Student: What is the target, and where does the binder sit on it?

Tutor: It is an EthD domain-containing protein from Auricularia subglabra. The site is a largely hydrophobic patch where helices meet strands, with charged residues around it. All structures and binding effects here are computed, not measured.

Student: The target sequence is MPQLVKLSLYIKRKEGVSMEFFHKHWSGEHAKIIMGLPIAQKVLVKYCQYHVNSQQLAALSAITKPVHFDGVAEFWGRSYEDLAAFISDPEFIRLVWPDGEKFLDTAASEAFIGYEAVKHEVKVESEM

The starting design, an 82-residue minibinder, is DESEEEAVEMILEMFEKLLKELEKLRKKYGGDPEEFVEEADKVIKKFLKEFKDNNKGFPPSARFFFRIFMQLLQAIFAEALQ

Co-folded model of the target and the binder:
């Protein structure tokens, strides 16, 4: 019933950081830090990372305008209040901010707040 | 690092101060959500300028996340106006 709200962070890789390190660190250590926060366990409904395929991005730029982001961090909550509590949490500030500085260019990154309207979805069997 | 830890603590104190100022505005303008949001925007802009001007070892991401937090506050207040 309640529509979930979403915070999307369109992130750019920090200058001097390889694509390999960016994706590995973001998916591994950075994600573990975030999911280790009590506030994240309390308020996040879903956390996803969209990892941009750099080869496909280069091919696509021949037919569309290029996209200047390397990934999208996606956080779903039950309210904007919950998402605000998440990013203003003292542990988020103490642990996530410094780790992000290892691989993110926050000056080149952007954020969007909104909601998703799912138009189609099928179950995908995760085990065989 | 002691200097990074000191910067984080300073930022946390700044968050607390900002929230107290916003609470004062809520009490003063609580009956007028539109005026509250307008005054809160002024406080936020002043705070961000002061943050930028001091430049004292704050993590580079601090400006990014402060903007996100302020956008979330604006969304919360916009819902209250509806």
């Amino acid at each position: 019933m309640p529509q979930l709200v979403k915070l999307s962070l369109y992130i750019k890789r920090k200058e001097g950081v390889s694509m390999e390190f960016f994706h590995k660190h973001w998916s591994g250590e950075h994600a573990k830090i975030i999911m280790g926060l009590p506030i994240a366990q309390k308020v996040l409904v879903k956390y996803c990372q969209y990892h941009v395929n750099s080869q496909q991005l280069a091919a696509l730029s021949a037919i569309t305008k290029p996209v200047h982001f390397d990934g999208v961090a996606e956080f779903w909550g039950r309210s904007y209040e919950d998402l605000a509590a998440f990013i203003s949490d003292p542990e988020f500030i103490r642990l996530v901010w410094p780790d992000g500085e290892k691989f993110l260019d926050t000056a080149a990154s952007e954020a969007f707040i909104g909601y998703e309207a799912v138009k189609h979805e099928v179950k995908v069997e995760s085990e065989m | 690092d002691e200097s990074e830890e000191e910067a984080v603590e300073m930022i946390l104190e700044m968050f607390e101060k900002l929230l107290k100022e916003l609470e004062k505005l809520r009490k003063k303008y609580g009956g007028d959500p539109e005026e509250f949001v307008e005054e809160a925007d002024k406080v936020i802009k002043k705070f961000l300028k002061e943050f930028k001007d001091n430049n004292k070892g704050f993590p580079p991401s601090a400006r990014f996340f402060f903007r996100i937090f302020m956008q979330l506050l604006q969304a919360i207040f916009a819902e209250a106006l509806q």

How do they meet?

Tutor: The binder's third helix lays Phe64, Phe65, Ile68, Phe69 and Leu72 across the patch. Its first helix adds Ile11, Leu12 and Phe15, plus a salt bridge from Glu9 to target Arg94.

Student: What does the binder candidate Glu9→Arg/Phe64→Pro do?

Tutor: It is far inferior by the score, with no reliable placement on the target. Arg9 would put a positive charge near target Arg94. Proline can disrupt a helix, and it removes the ring that lay against target Leu9, Thr106, Ser109 and Glu110. Either mutation could be responsible.

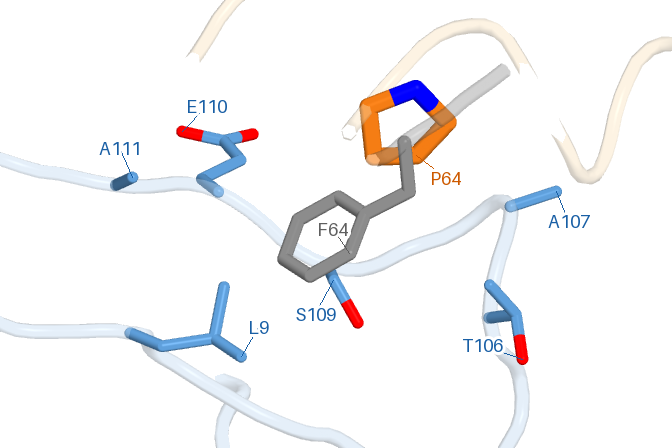
Phe64→Pro near target Leu9, Thr106, Ser109 and Glu110, with the old side chain gray, the new one orange and target residues blue. Only one of the repeated predictions is pictured each time, with dashes for its possible hydrogen bonds; a bond that most other predictions lack is treated as absent in the text.

Student: And Phe36→Tyr/Ser61→Thr?

Tutor: Computed binding goes up, making this the current lead. Ser61 only grazed target Trp97, Glu101 and Thr106. Thr61, with an extra methyl group, rests against Trp97 and Thr106 and hydrogen-bonds to Glu101 and Thr106. Binder Phe65 and Phe69 also gain contacts. Position 36 stays off the interface, so threonine is the likelier cause, though it isn't tested alone.

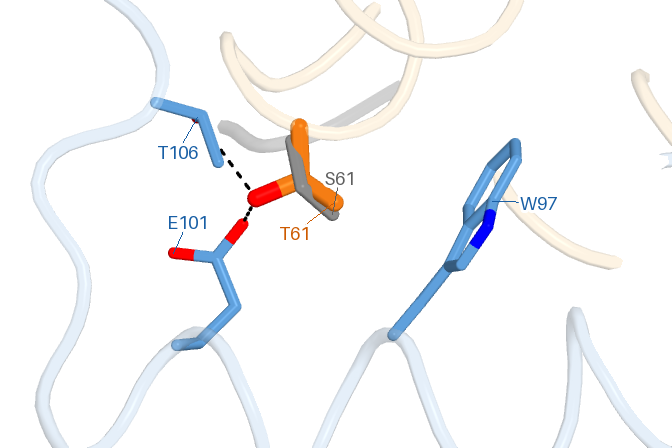
Ser61→Thr with target Trp97, Glu101 and Thr106.

Student: How about Phe65→Gln/Ala75→Val?

Tutor: The modelled interaction gets weaker. Phe65 nestled among target Leu9, Phe92 and Trp97. Glutamine instead hydrogen-bonds to Trp97 and the Ile87 backbone, probably poor compensation for a buried ring. Val75 adds target Ile113 to its Tyr80 contact, but binder Phe64 and Ile68 lose target Ala111.

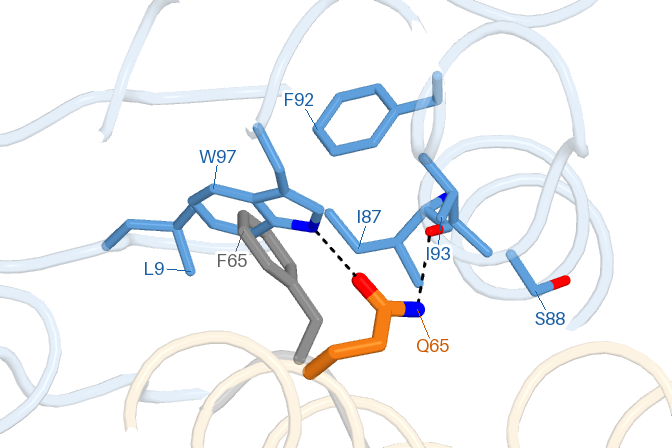
Phe65→Gln amid target Leu9, Ile87, Phe92 and Trp97.

Student: What happens with Phe64→Leu/Phe65→Leu?

Tutor: Computed binding drops sharply, and the binder has no dependable position. Leucine is hydrophobic too, but smaller and not flat, which suggests that at least one of these positions needs the ring's size or shape.

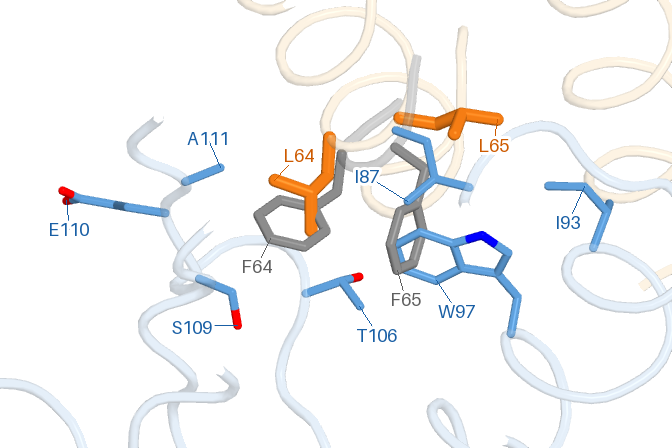
Phe64→Leu/Phe65→Leu near target Ile87, Trp97, Thr106 and Glu110.

Student: And Leu12→Asp/Leu72→Met?

Tutor: That is predicted to destabilize the complex greatly. Leu12 touched target Pro90, Ile93 and Arg94; aspartate keeps only Pro90, and binder Glu9 loses its salt bridge. Met72 reaches target Leu7 but gives up Tyr80 and Ile87. Lost hydrophobic packing at both positions may explain it.

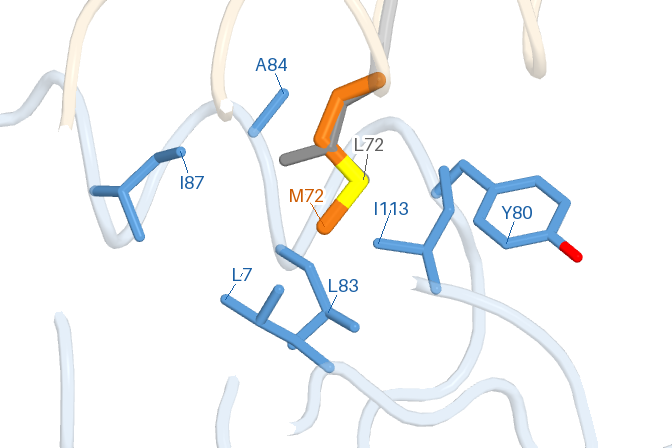
Leu72→Met among target Leu7, Tyr80, Leu83, Ala84, Ile87 and Ile113.

Student: What about Glu9→Asp/Leu19→Thr?

Tutor: Computed binding is essentially unchanged, so the current lead stays. The shorter Asp9 still pairs with target Arg94, and Thr19 loses only a glancing contact with target Ser88.

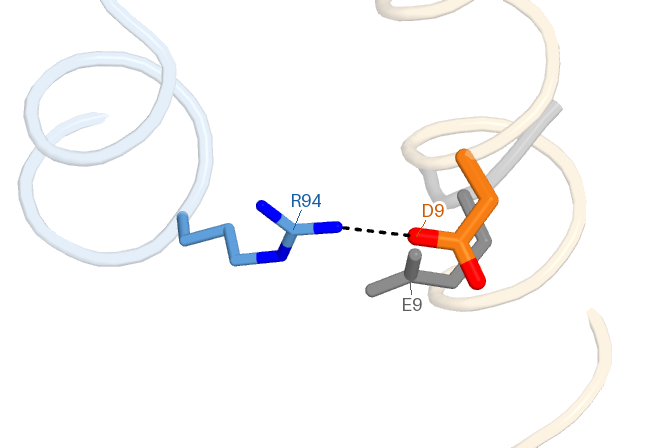
Glu9→Asp beside target Arg94.

Student: How does Ala75→Tyr/Glu79→Tyr fare?

Tutor: It is inferior by the score. Tyr75 keeps target Tyr80 and adds Ile113. Tyr79 loses the Tyr80 contact that glutamate made, although a like-charge pairing with target Glu81 also disappears. These mixed changes don't clearly explain the decline.

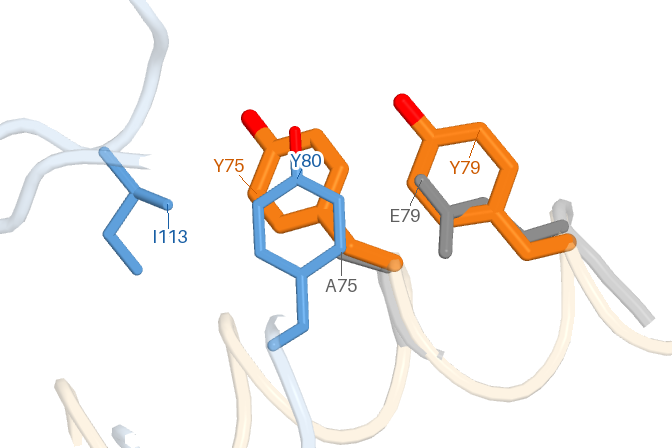
Ala75→Tyr/Glu79→Tyr near target Tyr80 and Ile113.

Student: And Arg67→Tyr/Leu72→Met?

Tutor: The modelled interaction weakens. Arg67 only brushed target Ser109, and Tyr67 makes no lasting contact. Met72 again trades target Tyr80 and Ile87 for Leu7, so branched leucine probably fits this pocket better. The decline is smaller than with Leu12→Asp/Leu72→Met, suggesting that aspartate carried its own cost.

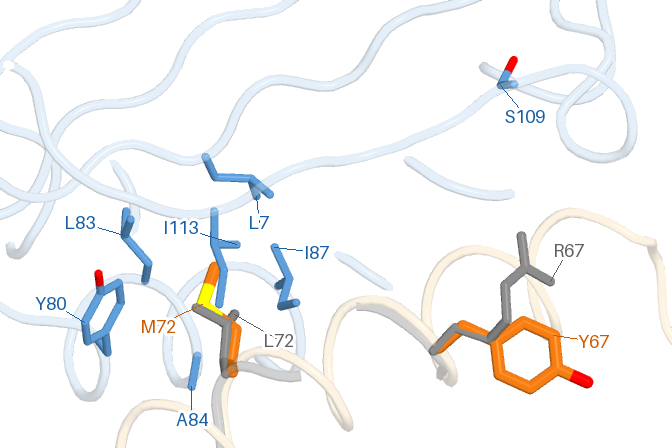
Arg67→Tyr/Leu72→Met near target Leu7, Tyr80, Ile87 and Ser109.

Student: What follows from Glu4→Lys/Leu72→Lys?

Tutor: Computed binding falls steeply, with no trustworthy arrangement of the complex. Glu4 had no persistent contact in the current lead, whereas Leu72 sat among target Tyr80, Leu83, Ala84, Ile87 and Ile113. Burying a charge there is the likelier problem.

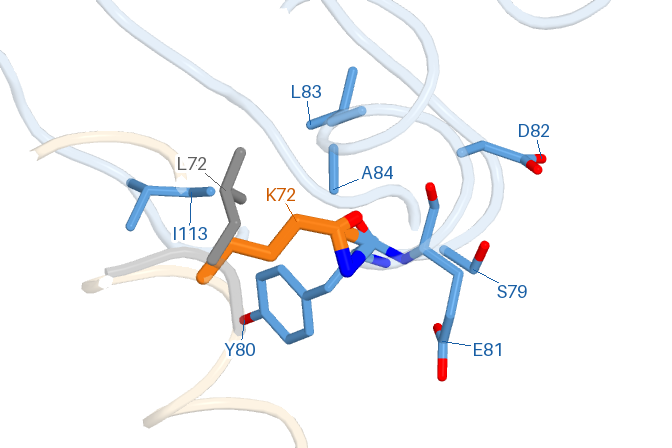
Leu72→Lys near target Tyr80, Leu83, Ala84 and Ile113.

Student: And Leu12→Ile/Gln74→Glu?

Tutor: The modelled interaction gets much stronger, and this becomes the current lead. Ile12 touches the same target Pro90, Ile93 and Arg94, while position 74 stays off the interface. Binder Thr61 even loses a hydrogen bond to target Thr106, and binder Phe64 loses target Ala111. Isoleucine may fit more snugly, but the contacts don't account for the gain.

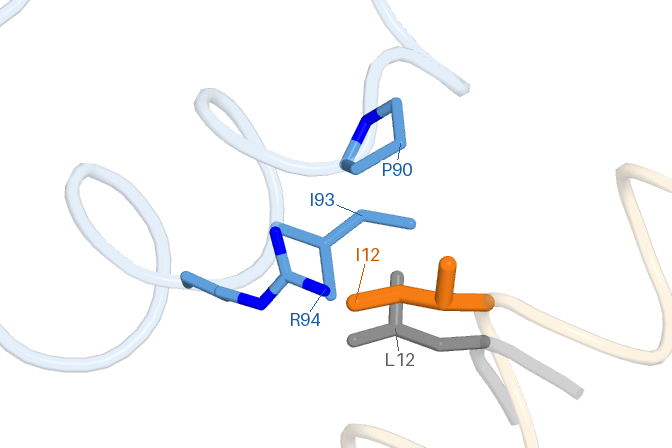
Leu12→Ile against target Pro90, Ile93 and Arg94.

Student: What about Phe69→Asn/Gln71→Tyr?

Tutor: By the score, it is greatly inferior. Phe69 covered target Ala84, Ile87 and Ser88; the small, polar asparagine keeps only Ile87. Tyr71 adds target Phe112 to its Ile113 contact, but binder Phe15 loses target Ile93. The new ring apparently cannot make up for the lost packing.

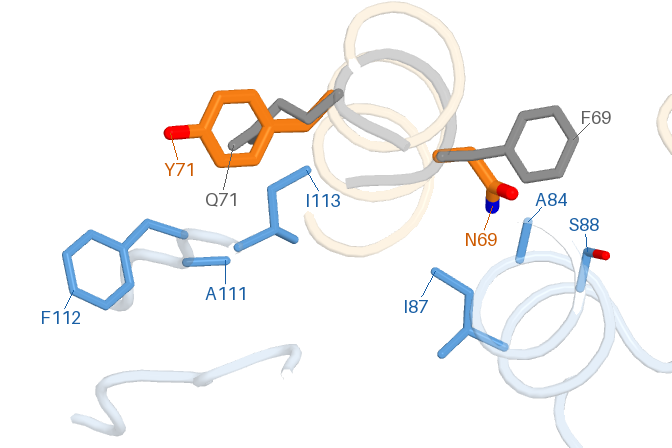
Phe69→Asn/Gln71→Tyr near target Ala84, Ile87, Ser88, Phe112 and Ile113.

Student: How does Glu13→Asp/Leu73→Tyr compare?

Tutor: It is predicted to stabilize the complex and takes over as the current lead. Tyr73 reaches target Ala84, where leucine made no regular contact, and position 13 remains off the interface. The added surface may help, though binder Val8, Ile68 and Phe69 lose target Arg94, Leu9 and Ile87, respectively.

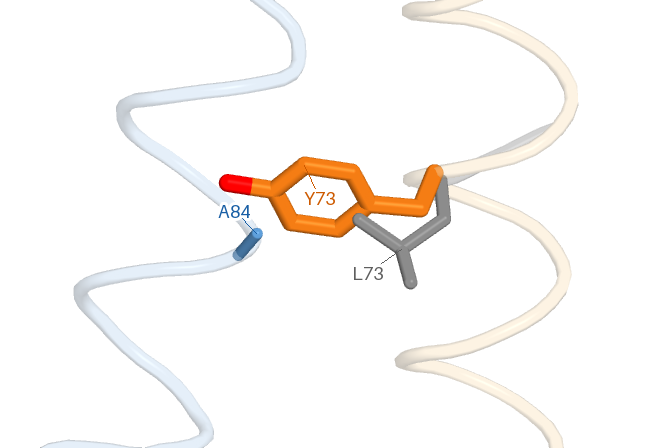
Leu73→Tyr beside target Ala84.

Student: And Lys17→Ser/Glu34→Gln?

Tutor: Computed binding holds about level, and neither mutation is kept. Neither position engages the target before or after.

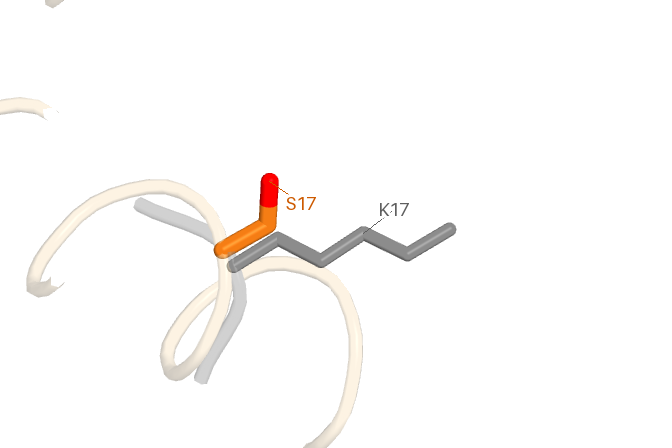
Lys17→Ser, with no target residue close enough to draw.

Student: What does Ile44→Leu/Ile76→Gly do?

Tutor: It is about equal by the score, leaving the current lead in place. Position 44 is away from the target. Ile76 lay against target Tyr80 and Glu81, while glycine only skims Tyr80. Binder Glu79 is no longer close to the like-charged Glu81, which may offset that loss.

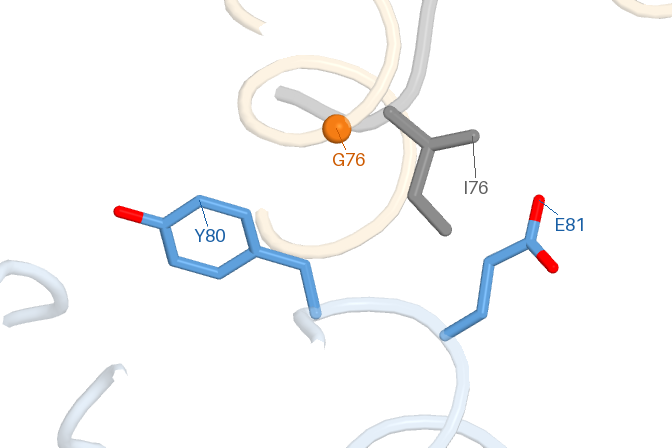
Ile76→Gly near target Tyr80 and Glu81.

Student: And Pro60→Ser/Ile76→Gly?

Tutor: The modelled interaction becomes far weaker. Pro60 lightly touched target Thr106; serine hydrogen-bonds to it and to the Ala107 backbone. Gly76 again sheds packing. Elsewhere, binder Val8 and Phe58 gain contacts, while binder Glu16, Phe65 and Tyr73 lose target Pro90, Leu9 and Ala84, respectively, suggesting a shifted fit.

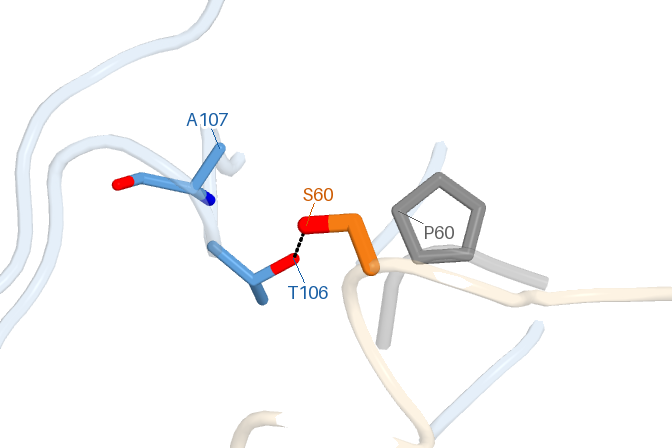
Pro60→Ser near target Thr106 and Ala107.

Student: What about Ile44→Leu/Pro60→Ser?

Tutor: Computed binding hardly moves, and the current lead stands. Ser60 again hydrogen-bonds to target Thr106, and Leu44 stays out of contact. So Ser60 and Gly76 are each tolerated alongside Leu44, but not as a pair without it. Perhaps together they loosen the third helix too much.

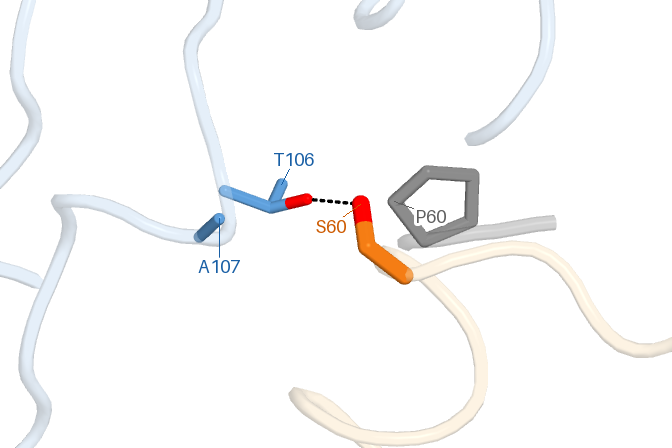
Pro60→Ser beside target Thr106 and Ala107.

Student: Which design comes out best overall?

Tutor: The one carrying Leu12→Ile/Glu13→Asp/Phe36→Tyr/Ser61→Thr/Leu73→Tyr/Gln74→Glu. It is far superior to the start by the score, with a confidently predicted interface.

Its sequence is DESEEEAVEMIIDMFEKLLKELEKLRKKYGGDPEEYVEEADKVIKKFLKEFKDNNKGFPPTARFFFRIFMQLYEAIFAEALQ

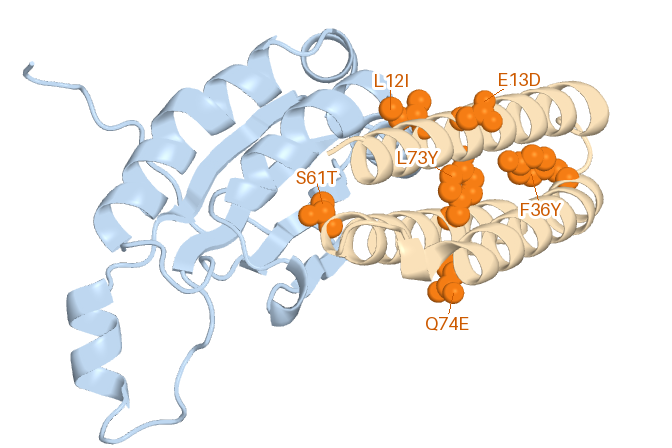
The final complex, with the target pale blue, the binder pale orange and side chains that differ from the start as orange spheres.

Student: What does this target want from a binder?

Tutor: The predictions favor a hydrophobic third-helix face: phenylalanines at binder positions 64, 65 and 69, and leucine at 72, in the pocket by target Tyr80 and Ile87. Ile68 lies between them, though it is never varied. Around that core, they favor Thr61 by target Trp97 and Glu101, Ile12 against target Pro90 and Ile93, and Tyr73 over target Ala84. Either acid at binder position 9 can pair with target Arg94.

They disfavor shrinking the core rings, putting proline at 64, methionine at 72 or charges at 12 and 72, and combining Ser60 with Gly76. New hydrogen bonds do not appear to replace lost packing. Because the mutations come in pairs, each single-residue preference remains an inference.